Interviewer: The surface this nanobody covers on its target, a DUF3168 domain-containing protein from Erysipelothrix, is made mostly of helices and neighbouring loops.

The target sequence is MIEPLIVEHLSDKLSVFVGLEHPDKKQDSYVVFEKTGSTRSNHLIGSMFAFQSYANSKFEASVLNQKVIDAILSLEHFNRVVSVKLNSDYDFTDTETKRYRYQAVFLIKHY

The starting nanobody, numbered sequentially rather than by an antibody scheme, is EVQLQESGGGLVQAGGSLRLSCAASGRTTDIFTMGWFRQAPGKEREFVAEILGSSGYTYYADSVKGRFTISRDNAKNTVYLQMNSLKPEDTAVYYCAAEHRGKGYKSYWGQGTQVTVSS

Predicted structure:
């Protein structure tokens, strides 16, 4: 699975918590992501990921979202990653937690 | 700059075993991942195995899962590929690759080592 590579890469590039689940400890800003679907063809996997950037304001969430986008696009430099495509990004305020949140959706082709 | 040197290739009969080594030198502290690719004549280069620098997480191509094991000796800056239950289909030049975590996201490759599995 490619998620460990993504966590290590984002954690290296960002100064906030990055994980597959919400942090146990209170954070002003953080990133979580989830796989929303995958396909397989020969030796290649197409994985759809949703990255969610949380912050204390809409502006701060949008700034973090842009940092996430830049970091995920740079995954193309890894030999295990074939291509990275931003599908969409948008304001996605979390109505359950009432926290400001941006979402970026990526298609990543990888081994 | 990182330099990679593979060793351990050779001729082996089907069902046999080989251990490849990849020694890294130079700026090795910035290595993010190390892994193995292979290329048979007339075929595209194929991913084999990878080990992450921080977590030590390992990942394998389906074609080698359960037969090959990647490991690392940090004291020697060396990554190993233990290849068991070898098949003629494993015949290829095996390349060590490293991904650098510094600016520029550089990839480094060794010269390759030939593995030939006879039936």

How do they meet?

Designer: Every structure and binding effect here is computed, not measured. The binder's Phe32 and Leu52 cover the target helix around Leu5 and Glu8. CDR3 and the framework surround the target's Phe78, Asn79 and Arg80 loop, and CDR2's Glu50 forms a salt bridge with Arg80.

Interviewer: Is T33N with Y59L a neutral change for binding?

Designer: No, it's predicted to be detrimental. Tyr59 in CDR2 rests against the target's Met1, Arg80 and Tyr111 and hydrogen-bonds to Tyr111's backbone, whereas leucine only grazes Met1 and Arg80. Position 33 in CDR1 makes little contact either way, so the lost tyrosine is the likelier cause.

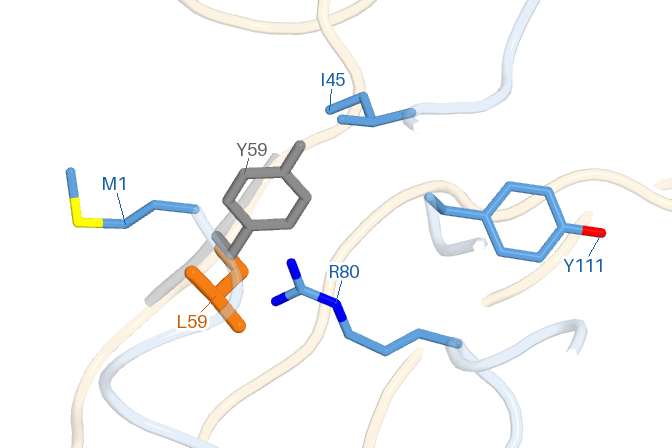
Y59L, with the old side chain gray, the new one orange, and target Met1, Ile45, Arg80 and Tyr111 blue. Here and below, any dashes link polar atoms that lie close in one sampled model; a bond that most other predictions lack is treated as absent in the text.

Interviewer: What does Y59R do to binding?

Designer: It greatly weakens predicted binding. Arginine might be repelled by the target's Arg80, but the complex is too uncertain to show its contacts.

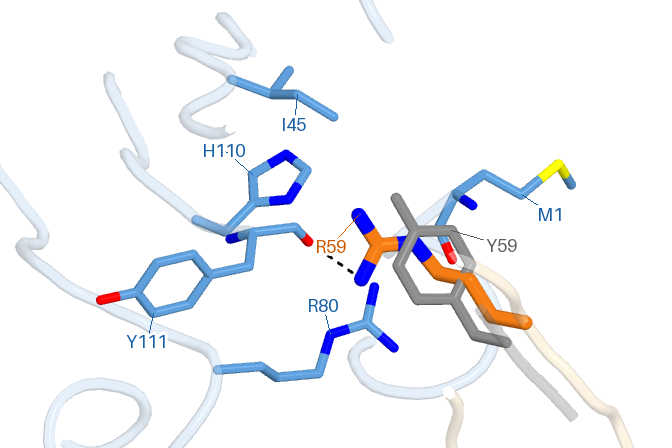
Y59R with target Met1, Arg80 and Tyr111.

Interviewer: Does Y59L alone leave binding unchanged?

Designer: No, predicted binding falls sharply, again without a reliable placement for the binder. Replacing tyrosine's ring and hydroxyl with leucine is enough to damage the starting design.

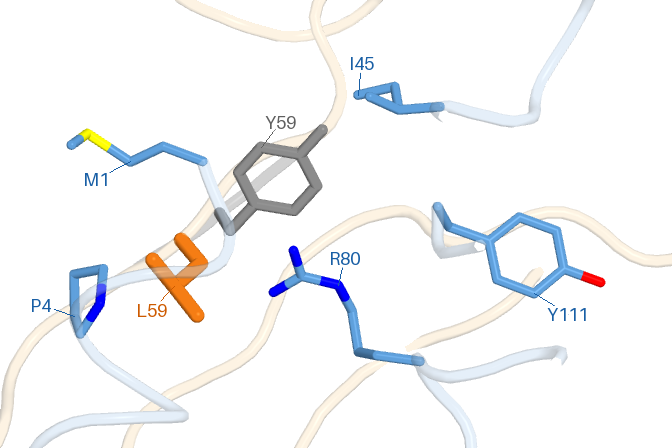
Y59L with target Met1, Pro4, Arg80 and Tyr111.

Interviewer: Is E99D neutral?

Designer: No, it's predicted to be beneficial, and it enters the working design. Like glutamate, this CDR3 aspartate touches the target's Phe78 and hydrogen-bonds to Asn79's side chain and backbone. The binder's Ser107 gains a bond to the target's His77 backbone, so perhaps the shorter acid lets CDR3 settle better.

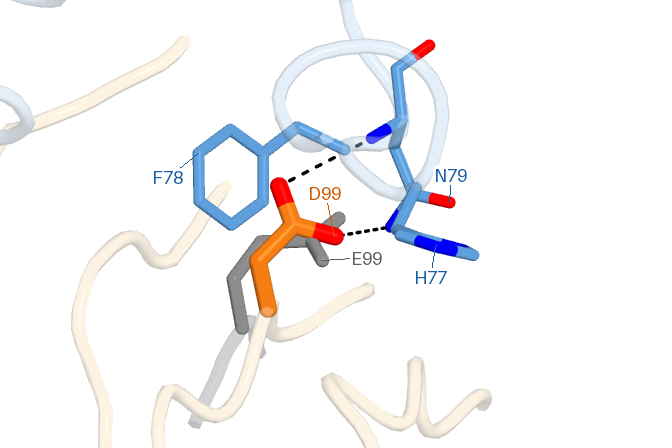
E99D with target His77, Phe78 and Asn79.

Interviewer: What do D99I and Y105N do together?

Designer: They weaken modelled binding. Isoleucine cannot keep aspartate's hydrogen bonds to the target's Asn79. Tyr105 in CDR3 spans the target's His9, Ser74, His77 and Phe78 and bonds to Lys13, while the smaller asparagine reaches only Phe78. Either loss could be responsible.

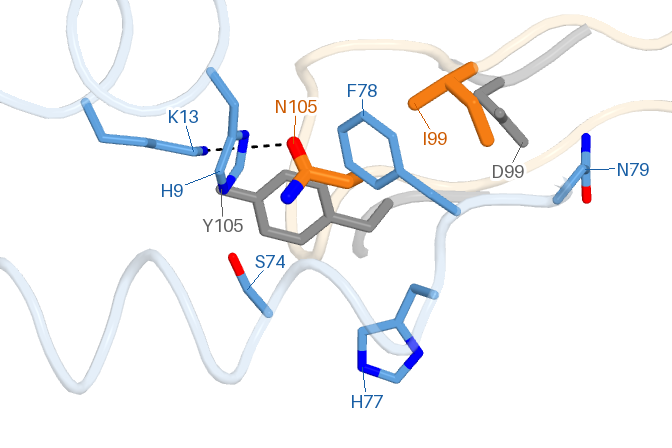
D99I and Y105N with target His9, Lys13, Ser74, His77, Phe78 and Asn79.

Interviewer: Do Y59Q and D99F leave binding unchanged?

Designer: No, computed binding drops steeply. Gln59 hydrogen-bonds to the target's Met1 backbone and Arg80 but gives up Tyr111. Phe99 lies against the target's His77 and Phe78, bonding to Asn79 only through its own backbone. The salt bridge from binder Asp62 to target Arg40 also disappears. Neither substitution can be singled out.

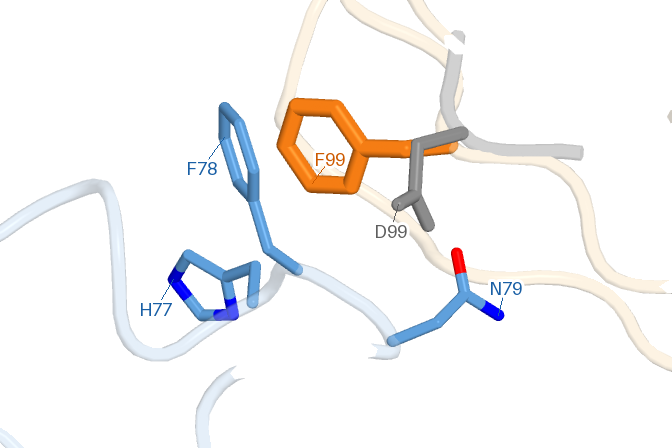
D99F with target His77, Phe78 and Asn79.

Interviewer: Is the variant with G53W and G104N neutral?

Designer: No, the prediction improves, and both join the working design. Neither position, in CDR2 and CDR3 respectively, touches the target consistently before or after, and binder Ser55 loses its backbone bond to target Glu8. The contacts don't explain the gain, though replacing glycines might stiffen the loops.

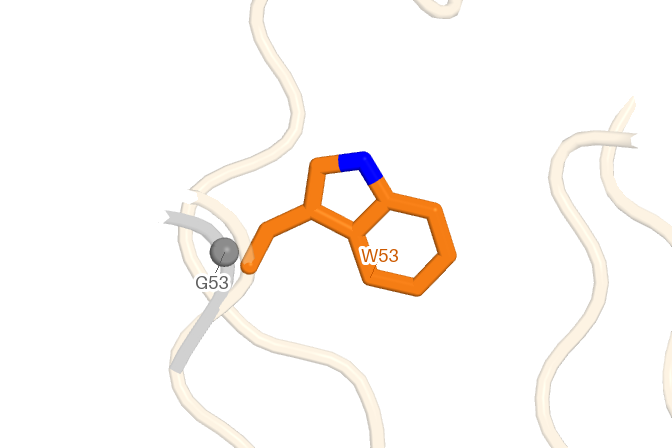
G53W, with no target residue close enough to draw.

Interviewer: What does Y59G do?

Designer: It weakens predicted binding. In the working design, Tyr59 now simply leans on the target's Arg80 and Tyr111. Glycine removes nearly all that contact, and a new hydrogen bond from binder Glu46 to target His43 apparently doesn't compensate.

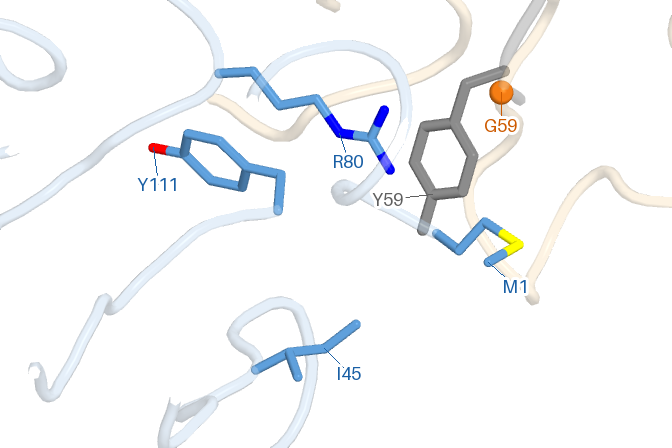
Y59G with target Met1, Ile45, Arg80 and Tyr111.

Interviewer: Does A97Y leave binding unchanged?

Designer: No, predicted binding goes up, so it is carried forward. Ala97, at the base of CDR3, scarcely reaches the target's Asn79, while tyrosine sits against it, plausibly filling spare room. The binder's Tyr105 also gains packing with target Lys13 and a bond to Ser74, although Ser107's bond to target His77 is lost.

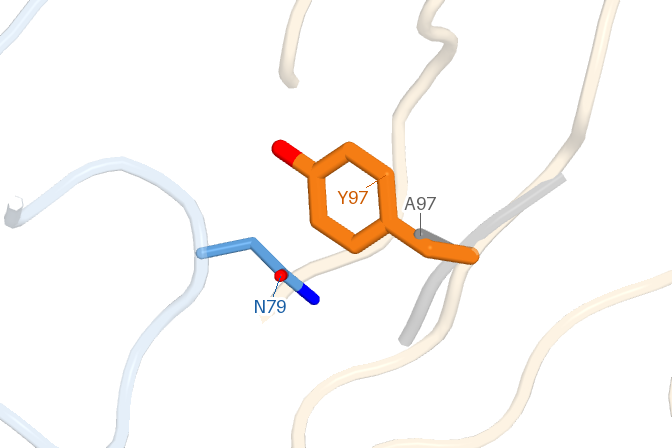
A97Y with target Asn79.

Interviewer: Is Y97D a neutral substitution?

Designer: No, it's modelled as detrimental. Asp97 touches and hydrogen-bonds to the target's Asn79, but the binder's Asp99 loses its bond to that side chain. The two acids may compete for one amide, and the ring's bulk is gone.

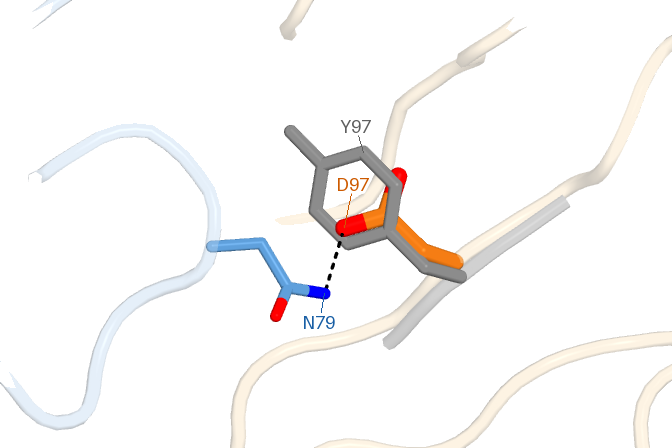
Y97D with target Asn79.

Interviewer: What does Y59V do to binding?

Designer: Nothing notable; predicted binding holds steady, and the working design keeps tyrosine. Valine retains the target's Arg80 but loses Tyr111. A new hydrogen bond from binder Tyr57 to the target's Met1 backbone may offset that.

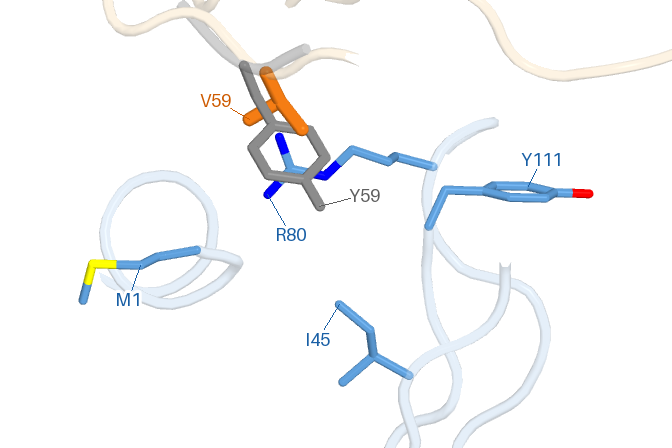
Y59V with target Met1, Ile45, Arg80 and Tyr111.

Interviewer: Does Y59D leave binding unchanged?

Designer: Yes, the prediction is about the same, so tyrosine stays. Aspartate loses the target's Tyr111 but forms a salt bridge with Arg80 and bonds to Met1's backbone, apparently an even trade of aromatic packing for polar contacts.

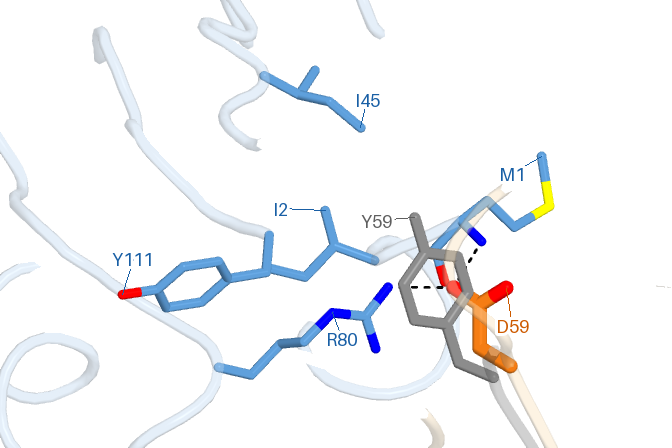
Y59D with target Met1, Ile2, Arg80 and Tyr111.

Interviewer: Is Y57F neutral?

Designer: Yes, it's predicted to be neutral, and it isn't adopted. Either ring at this CDR2 position rests on the target's Pro4, suggesting the hydroxyl adds little here.

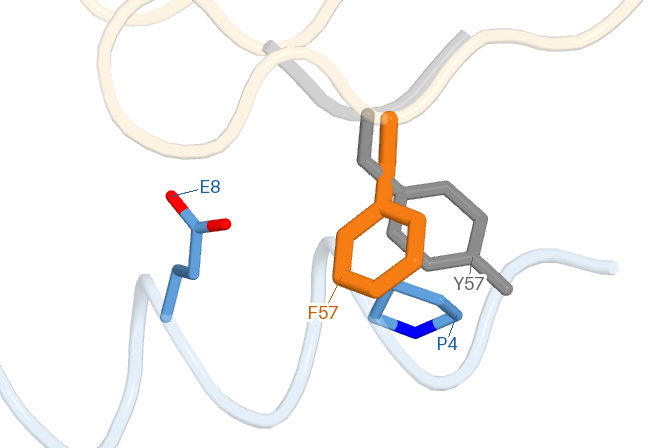
Y57F with target Pro4 and Glu8.

Interviewer: What do L52R and D99E do?

Designer: They weaken computed binding greatly. Leu52 in CDR2 covers the target's Pro4, Leu5 and Glu8. Arginine gains a salt bridge with Glu8, but loses Pro4 and brings positive charge near Arg80. Glu99 keeps aspartate's contacts yet reverses an earlier gain, and binder Tyr105 loses target Ser74. Both substitutions may contribute.

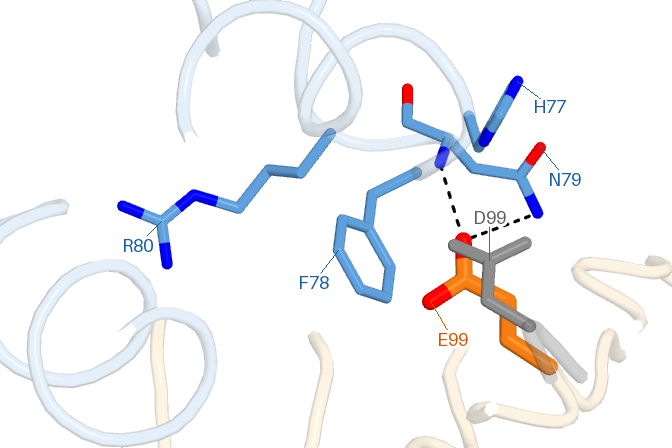
D99E with target His77, Phe78, Asn79 and Arg80.

Interviewer: Do Y97A and H100V leave binding unchanged?

Designer: No, predicted binding goes down. Alanine gives up the ring's packing against target Asn79, and Val100 in CDR3 loses histidine's faint contact with target Phe78. The binder's Tyr105 also trades its bonds to target Lys13 and Ser74 for one to His9. Losing Tyr97 probably matters, though H100V may too.

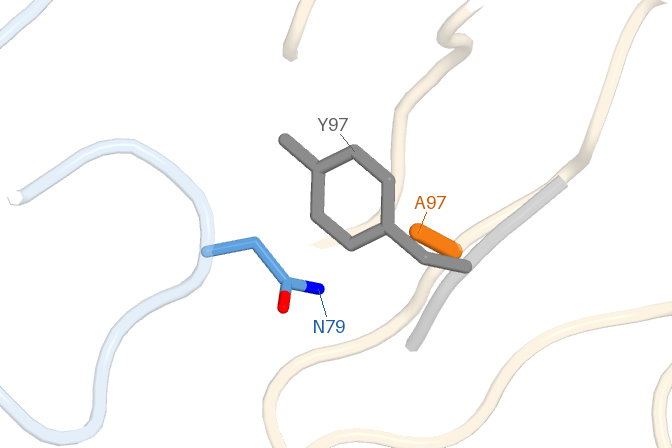
Y97A with target Asn79.

Interviewer: Is D30G with T33V neutral?

Designer: No, this CDR1 variant is expected to bind less well. Position 30 has no lasting target contact, and either residue at 33 just brushes the target's Leu5. Binder Tyr105 loses target Ser74, but the local contacts offer no explanation.

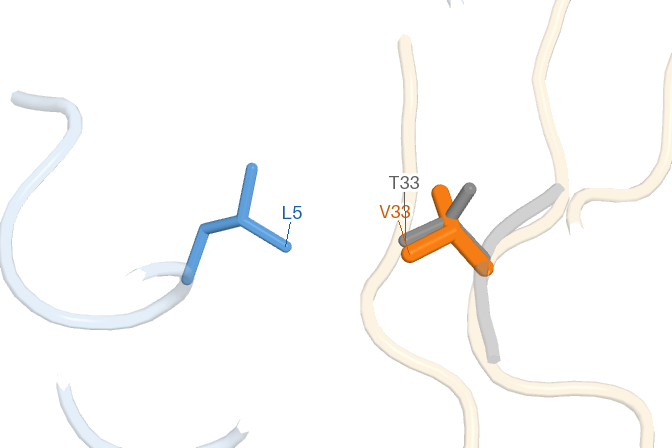
T33V with target Leu5.

Interviewer: Which design comes out best overall?

Designer: The one carrying G53W, A97Y, E99D and G104N. Its interface is confidently modelled, and it is predicted to bind far better than the start.

Its sequence is EVQLQESGGGLVQAGGSLRLSCAASGRTTDIFTMGWFRQAPGKEREFVAEILWSSGYTYYADSVKGRFTISRDNAKNTVYLQMNSLKPEDTAVYYCYADHRGKNYKSYWGQGTQVTVSS

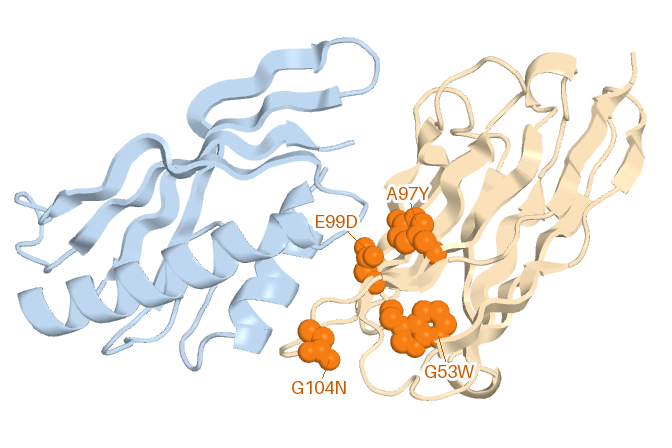
The final complex, with the target pale blue, the binder pale orange, and side chains that differ from the start as orange spheres.

Interviewer: What does this target want from a binder?

Designer: The predictions favor surrounding the target's Asn79, with an aromatic ring at binder position 97 and a short, hydrogen-bonding acid at 99. The favored design also keeps Tyr105 spanning the target's helices, hydrophobic Phe32 and Leu52 over target Leu5, and a ring at 57 against target Pro4. Its Glu50, Asp62 and Arg101 pair with the target's Arg80, Arg40 and Asp12 respectively, though no variant tests them directly. Trp53 and Asn104 help as a pair, for unclear reasons.

Binder position 59 seems to depend on context. Nothing tried beats tyrosine: valine and aspartate match it in the improved design, while leucine, arginine and glycine fare worse in earlier ones. The predictions also disfavor a second acid at 97 and, with the caution due to paired substitutions, hydrophobic residues at 99, a smaller residue at 105, and positive charge at 52 near the target's Arg80.